# Tuning an antibody against a Rhizobium RelE/ParE family toxin

The target was a type II toxin-antitoxin system RelE/ParE family toxin from Rhizobium: MVAYRFYARADEAQDKIWSDTVEASGEKPADACILGLHAYLQRLCRDRLIWRRLPQRLAVQRSAYIGRYEHHYVFLREFDSGDLGVMSVLQNV

The starting binder was an antibody Fv: VH: QVQLQQSGPELVKPGASVKISCKASGYSFVLYVLNWVKQRPGQGLEWIGRILPVVDNTNYSEKFKGKATLTADKSSSTAYMHLSSLTSVDSAVYFCARFVYNPNADDDYYYWGQGTSVTVSS VL: DILLTQSPAILSVSPGERVSLSCRASQSIGSSLHWYQQRTNGSPRPLIKYASTLLSGIPSRFSGSGSGTDFTLNINSVESEDIADYFCQQSYDYPLTFGAGTKLELK

Computed backbone of the complex, before any changes:
Amino acid sequence: MVAYRFYARADEAQDKIWSDTVEASGEKPADACILGLHAYLQRLCRDRLIWRRLPQRLAVQRSAYIGRYEHHYVFLREFDSGDLGVMSVLQNV
Amino acid sequence: QVQLQQSGPELVKPGASVKISCKASGYSFVLYVLNWVKQRPGQGLEWIGRILPVVDNTNYSEKFKGKATLTADKSSSTAYMHLSSLTSVDSAVYFCARFVYNPNADDDYYYWGQGTSVTVSS
Amino acid sequence: DILLTQSPAILSVSPGERVSLSCRASQSIGSSLHWYQQRTNGSPRPLIKYASTLLSGIPSRFSGSGSGTDFTLNINSVESEDIADYFCQQSYDYPLTFGAGTKLELK
Repeated sequence: MVAYRFYARADEAQDKIWSDTVEASGEKPADACILGLHAYLQRLCRDRLIWRRLPQRLAVQRSAYIGRYEHHYVFLREFDSGDLGVMSVLQNV
Repeated sequence: QVQLQQSGPELVKPGASVKISCKASGYSFVLYVLNWVKQRPGQGLEWIGRILPVVDNTNYSEKFKGKATLTADKSSSTAYMHLSSLTSVDSAVYFCARFVYNPNADDDYYYWGQGTSVTVSS
Repeated sequence: DILLTQSPAILSVSPGERVSLSCRASQSIGSSLHWYQQRTNGSPRPLIKYASTLLSGIPSRFSGSGSGTDFTLNINSVESEDIADYFCQQSYDYPLTFGAGTKLELK
């Protein structure tokens, strides 16, 4: 079964997204954002067909992918095990 | 105020298992990464892994894969670390901790448990 | 894995002296370096986050500097309560790693 793992920079980004969203919208929207992000990642783990390859000109690695959850881009890689690596999360302005 | 309260000391024999608890209060337990750290007497600190309780998402140091299993009980705001097949090198103090992951976050979210001593002796 | 090398291993000082503790990373980690104090039989206590940001409730005699590979913790005027071990920790990449520490002693 495919699983996902966070890089340290992705955990940092998640923490910042939560705190920024609390400041802008309150705790309930912030909680919902993080829950929705993880539901999205779990869906990616169940269905590899929805993985989108990062354009070659932007890729640092051959196994790099990009996802979008609401106003965030999620940068992903595939480990040799088939597991999904979450390398970073960027806020869309 | 944030508190991380760990279970008490464990004295166990080689080959046994132990389950250490870490009860959180004063913050939204399920949404924050919780780390586990090992400290042997007179030695440095080693990161074991971390768990995000809301979805039971884990990441382990390669050294501790197969040794440690991290779980959480959301209803009691309690994280657990199970250590298996204990030997003398597993004798240590084990901490649960919330580390600094955000330069702008409120400092009240960054805290360490009191530690749990595990002694493996024959 | 990112190796953090702390020096000196032991530092003996008189009250009121200024001390500097070094932490060197085996690769650039930006400012993702944190400092902790640990007293005998105590838990690590966070002092400095992200190289230079002093945490709430930490005395102003503590300060941190550095980026990349070389980091410094300063104690401007050592007090007896500062007798402890001091560790650096990086949060740049997993596995998270710690320095071996500097033991601060009073003479």

The site combined a strand and loop (target Y4 to Y7) with a helical surface. That surface offered an acidic cluster, D11, E12 and D15, and a more hydrophobic patch around W18, I34, L35 and H38. Heavy-chain CDR-H2 hydrogen-bonded to the strand's backbone, CDR-H3 lay over the acidic cluster, and CDR-H1 reached toward target W18. Light-chain CDR-L3 covered the region around target Y7 to R9.

All structures and outcomes here are predictions from a model, and none was checked by experiment. Each candidate was built from, and compared with, the best design so far, called the baseline. Residues are numbered sequentially along each chain.

1. The first candidate combined heavy-chain N57W, Y101H and N102D. N57 had hydrogen-bonded to the backbone of target Y4, Y101 had rested on the acidic cluster, and N102 had touched target K16 and hydrogen-bonded to S19. The set was predicted to be strongly deleterious. The antibody could no longer be placed reliably on the toxin. Tryptophan may have crowded the strand, or aspartate may have been repelled by the acidic surface, but the effects could not be separated.

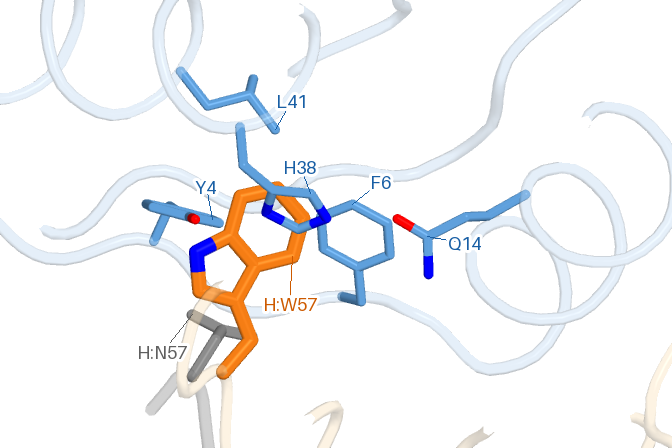
Heavy-chain N57W laid onto the earlier pose near target Y4, F6 and H38, with the old side chain gray, the new one orange and target residues blue. In every panel, a dashed line is a polar contact in that particular model; the text counts only contacts that most of the models share.

2. Light-chain D93N removed the charge from a residue that only grazed target A8. Predicted binding was weaker, and the baseline stayed. Asparagine grazed A8 just as aspartate had, so the contacts did not explain the loss.

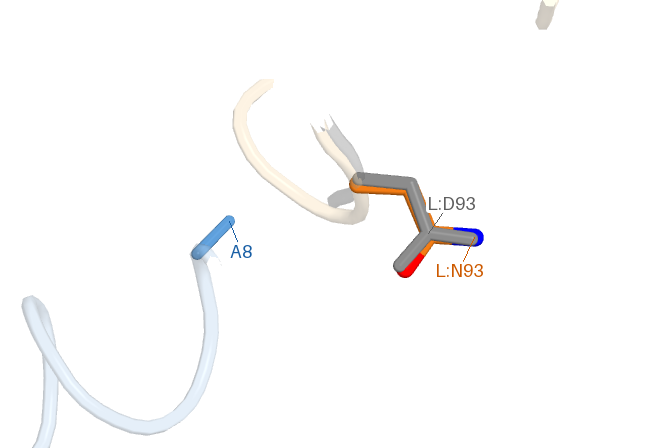
Light-chain D93N beside target A8.

3. Heavy-chain R50L and L52V came with light-chain Y94L. R50 had formed a salt bridge with target D11, and L52 had leaned on target H38. Y94 had covered target F6, Y7 and A8 while also hydrogen-bonding to D11. This candidate was far less likely to bind, by the model, and had no dependable docked arrangement. Leucine cannot replace either polar bond to D11, which was a plausible cause, although the smaller residue at position 52 may also have contributed.

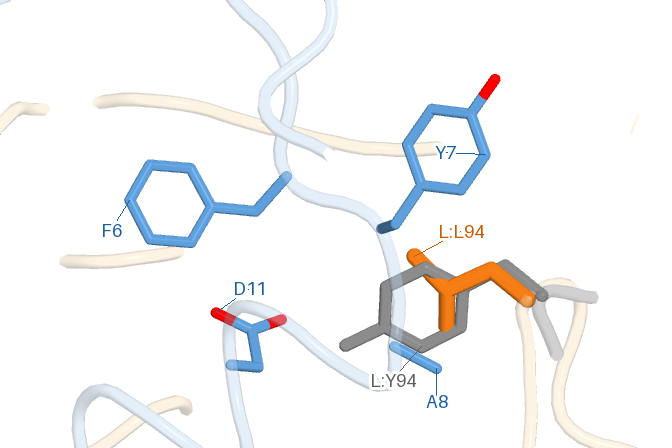
Light-chain Y94L laid onto the earlier pose, with target F6, Y7, A8 and D11.

4. Heavy-chain V33K put a long, positive side chain where valine had just brushed target D11. The substitution was computed to be favorable and entered the baseline. Lysine lay against D11 and formed a salt bridge with target D15. Nearby, heavy-chain V100 came to rest on D15, and heavy-chain Y101 traded its packing on D15 for a backbone hydrogen bond. The likely advantage was a complementary charge with enough reach to meet the acidic cluster.

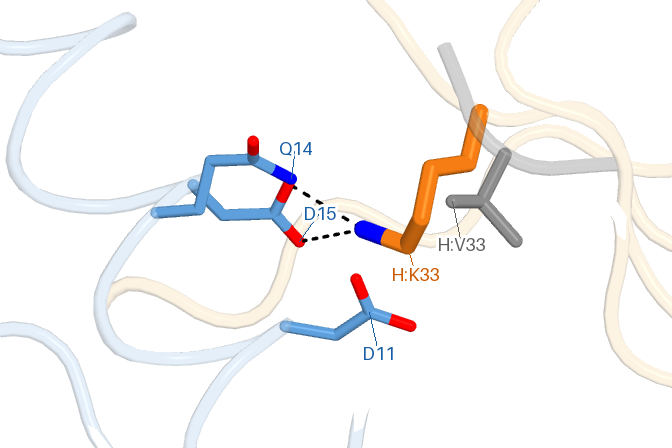
Heavy-chain V33K with target D11, Q14 and D15.

5. Heavy-chain N104G removed a CDR-H3 side chain that had no lasting contact with the toxin. It was predicted to be neutral and was not kept. Glycine stayed clear of the target too, suggesting that this side chain contributed little.

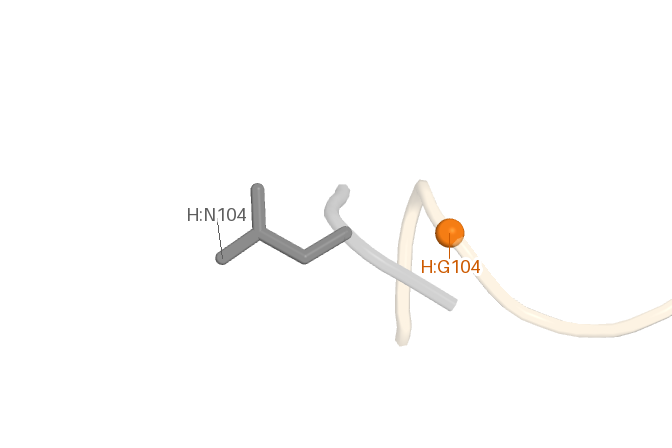
Heavy-chain N104G, with no target residue near enough to draw.

6. This candidate joined heavy-chain L31Q and P103Q to light-chain D93L. In the baseline, L31 sat against target D31, while P103 and D93 skimmed target E12 and A8, respectively. Predicted binding was essentially unchanged, so the baseline stood. Q31 packed against and hydrogen-bonded to target W18 and D31, Q103 had no regular partner, and L93 still skimmed A8. The new hydrogen bonds may only have repaid the cost of taking polar groups out of water, or the substitutions may have offset one another.

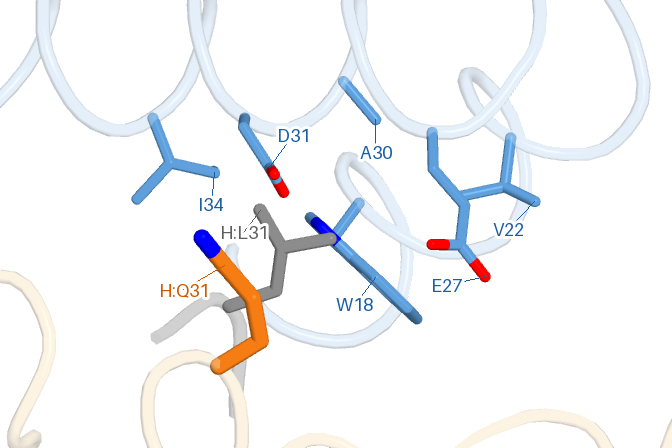
Heavy-chain L31Q among target residues including W18, D31 and I34.

7. Heavy-chain V55F enlarged a residue that rested on target H38. The change was predicted to be tolerated, without benefit, and was left behind. The ring touched target Q42 as well as H38, and heavy-chain L31 picked up target L35. There was apparently room for more bulk here, but little reward for it.

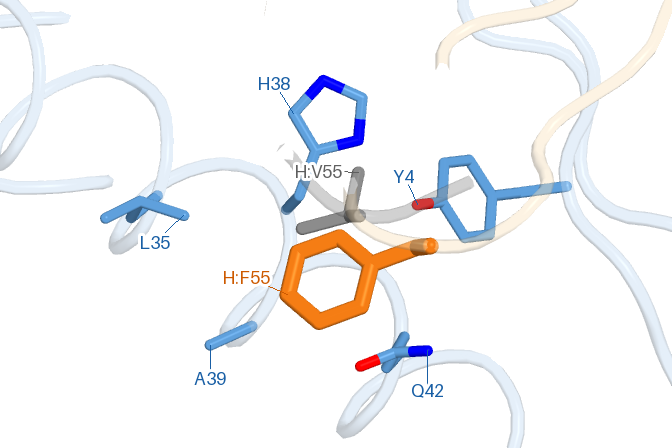
Heavy-chain V55F near target L35, H38 and Q42.

8. Three heavy-chain tyrosines changed together: Y32F, Y101F and Y109G. Neither Y32 nor Y109 consistently touched the target in this baseline, while Y101 lay on target E12 and made a backbone hydrogen bond with D15. The combination was predicted to be beneficial, and all three substitutions were carried forward. F32 settled against target W18, and F101 added target D11 to its contacts, although light-chain Y50 lost a hydrogen bond to E12. Removing the hydroxyls may have let the rings seat better, but no substitution was tested alone, and Y109G could have acted through loop shape.

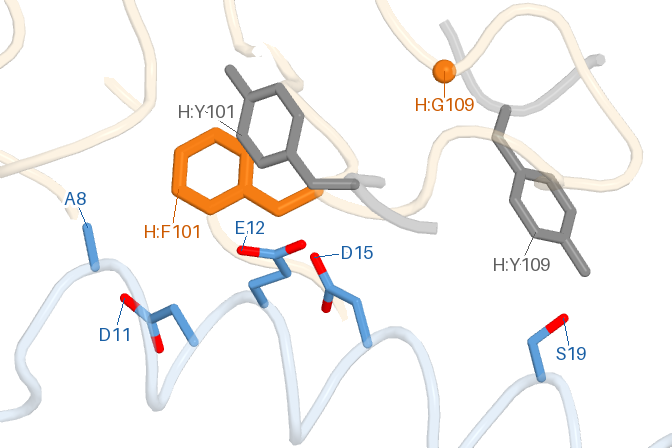
Heavy-chain Y101F and Y109G with target residues including D11, E12 and D15.

9. Light-chain Y92F took the hydroxyl from a tyrosine that lay against target R9 and hydrogen-bonded to it. The computed effect was neutral, and the baseline kept its tyrosine. Phenylalanine gave up those interactions and only brushed target A8. The R9 contact therefore seemed to be worth little, perhaps because water could satisfy the arginine equally well.

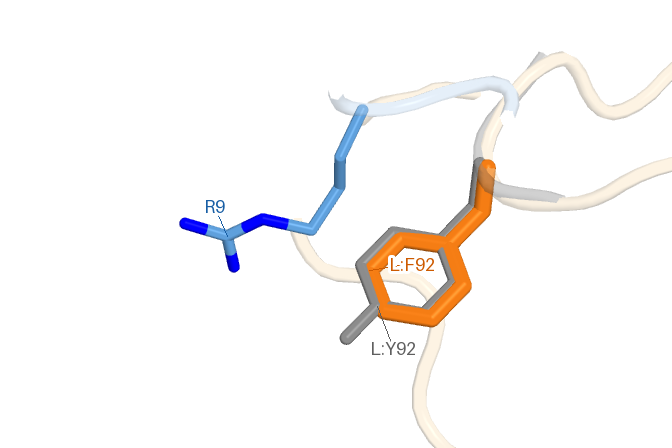
Light-chain Y92F beside target R9.

10. Heavy-chain F32W, N57D and F101Y altered all three heavy-chain loops. F32 had touched target W18, N57 had bonded to the backbone of target Y4, and F101 had engaged the acidic cluster. Predicted binding was much weaker. The antibody shifted on the toxin: D57 formed a salt bridge with target R5 and bonded to the backbone of F6, W32 met target D15 and W18, and Y101 left the cluster for a backbone hydrogen bond with target S19. Heavy-chain L52 and V55 lost target H38, while V54 moved onto it from L35. The new salt bridge may have drawn the antibody into a poorer position, though the larger tryptophan could also have pushed it there. Tyrosine at 101 was a less likely cause, having fitted earlier baselines.

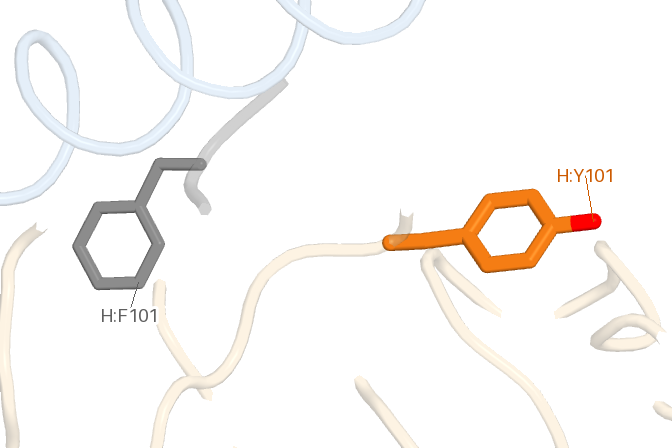
Heavy-chain F101Y, with the old binder laid onto the new pose and no target residue near enough to draw.

11. Heavy-chain K33Y replaced the lysine that lay along target D11 and paired with D15. This single substitution was predicted to be severely damaging, and no convincing complex emerged. Losing the salt bridge probably mattered, but the antibody had docked with an uncharged valine here, so the bulky ring was likely a poor fit as well.

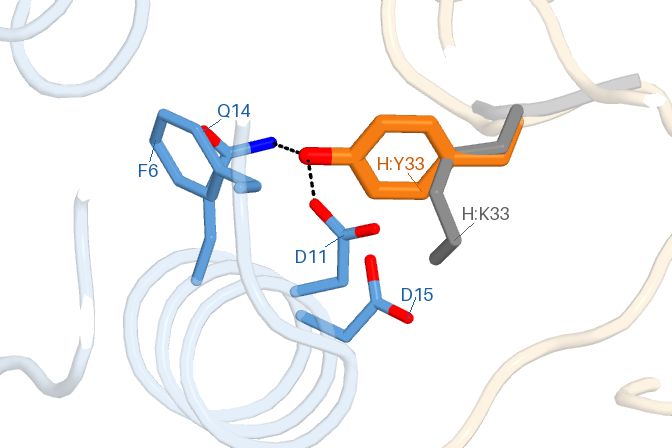
Heavy-chain K33Y with target F6, D11, Q14 and D15.

12. Heavy-chain N57Q, V100P and F101S came next. N57 had held target Y4, V100 had rested on target D15, and F101 had covered D11 and E12 with a backbone hydrogen bond to D15. The set was computed to be unfavorable. Q57 preserved the Y4 interactions, but P100 lost touch with the target and S101 only packed against D15. Light-chain Y50 regained its bond to target E12. Thinner CDR-H3 coverage of the helix was the likeliest explanation, whether it came from the missing ring, the proline's constrained backbone or both.

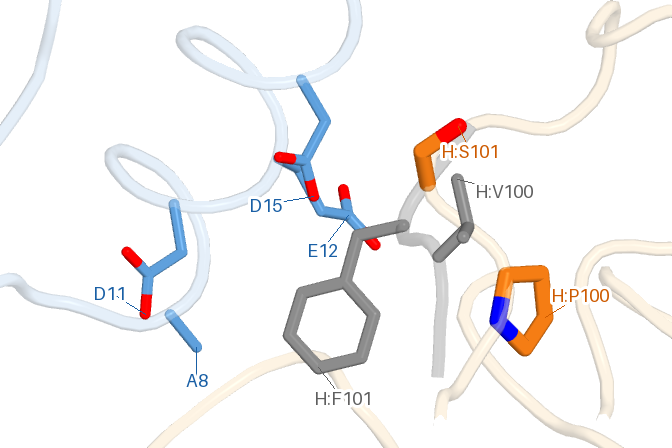
Heavy-chain F101S and V100P with target A8, D11, E12 and D15.

13. Heavy-chain L31I moved the branch point of a side chain that touched target D31 and I34. By the model, this candidate was about as likely to bind as the baseline, which was retained. Isoleucine kept D31 and exchanged I34 for target W18, apparently an even trade of hydrophobic partners.

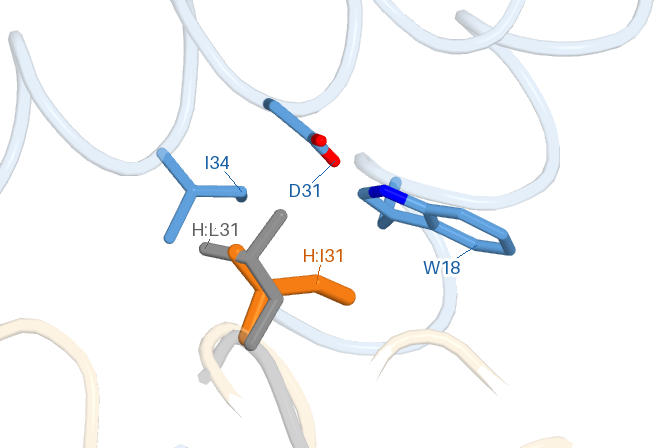
Heavy-chain L31I with target W18, D31 and I34.

14. Heavy-chain L31I was then combined with heavy-chain P103L and light-chain Y92F. L31 had contacted target D31 and I34, P103 had no persistent partner, and Y92 had bonded to target R9. Together they were predicted to be neutral, and none was adopted. I31 again met W18 and D31, L103 stayed off the target, and F92 made only glancing contact with target A8 and R9. This agreed with the separate tests of L31I and Y92F and suggested that position 103 was permissive too.

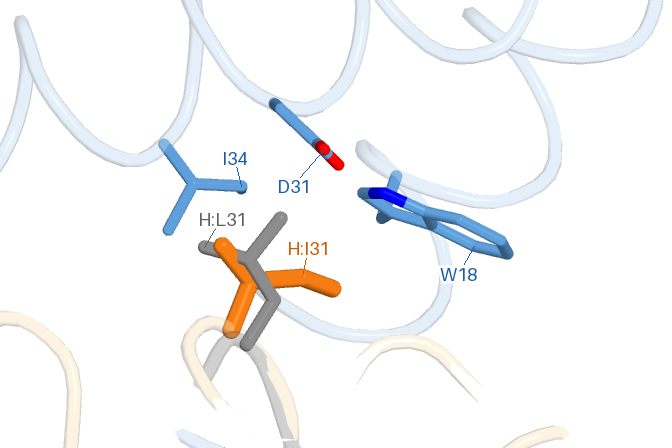
Heavy-chain L31I in the combined candidate, near target W18, D31 and I34.

15. Heavy-chain L31Q was tried alone, replacing the leucine that lay on target D31 and I34. Predicted binding stayed about level, and leucine remained. Glutamine packed against and hydrogen-bonded to target W18 and D31, while heavy-chain V100 lost its contact with target D15. Position 31 seemed to accept polar and hydrophobic contacts about equally.

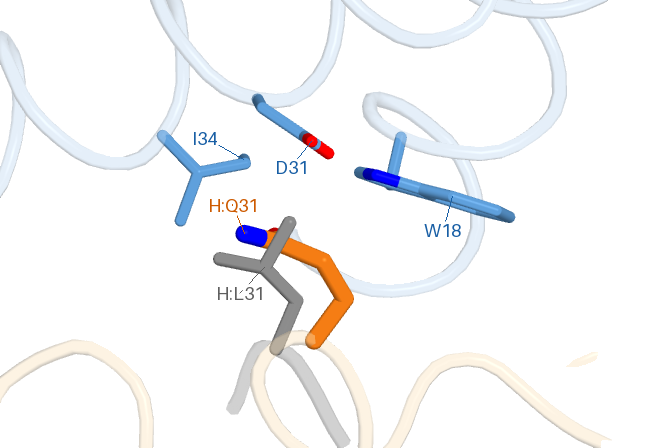
Heavy-chain L31Q with target W18, D31 and I34.

The best design overall was candidate 8, which carried heavy-chain Y32F, V33K, Y101F and Y109G: VH: QVQLQQSGPELVKPGASVKISCKASGYSFVLFKLNWVKQRPGQGLEWIGRILPVVDNTNYSEKFKGKATLTADKSSSTAYMHLSSLTSVDSAVYFCARFVFNPNADDDGYYWGQGTSVTVSS VL: DILLTQSPAILSVSPGERVSLSCRASQSIGSSLHWYQQRTNGSPRPLIKYASTLLSGIPSRFSGSGSGTDFTLNINSVESEDIADYFCQQSYDYPLTFGAGTKLELK

Its predicted binding was stronger than that of the starting antibody, and its interface was modelled with confidence.

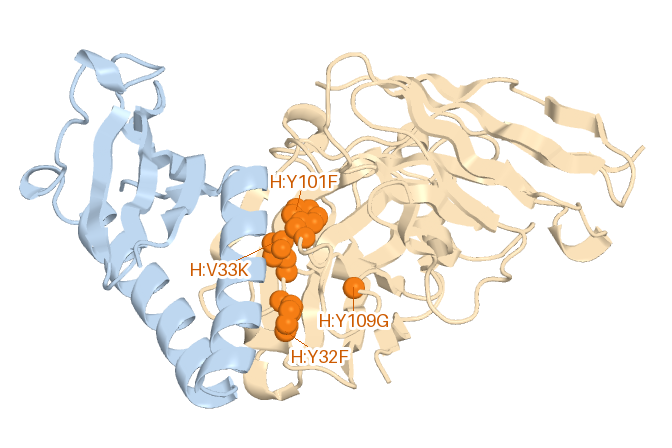
The whole final complex, with the target pale blue, the binder pale orange and the side chains that differ from the start as orange spheres.

The predictions favored a binder that met the target's acidic cluster with positive charge and hydrogen bond donors. The clearest evidence was for lysine at heavy-chain 33, paired with target D15. Heavy-chain R50 and light-chain Y94 held target D11, although they were only changed as part of a group. Phenylalanines at heavy-chain 32 and 101, against target W18 and the acidic cluster, were favored in combination with glycine at 109. In CDR-H2, the preferred arrangement had neutral amides at heavy-chain 57 and 59 bonding to the target strand's backbone, and aliphatic residues at 52, 54 and 55 covering target L35 and H38.

The predictions argued against tyrosine at heavy-chain 33 and, for no visible reason, asparagine at light-chain 93. They also disfavored combinations that stripped target D11 of its polar partners, put tryptophan or aspartate at heavy-chain 57, or reduced the packing of heavy-chain 100 and 101. Heavy-chain 31, 55, 103 and 104 and light-chain 92 tolerated the substitutions tried, but extra contacts at 31 and 55 brought no predicted gain.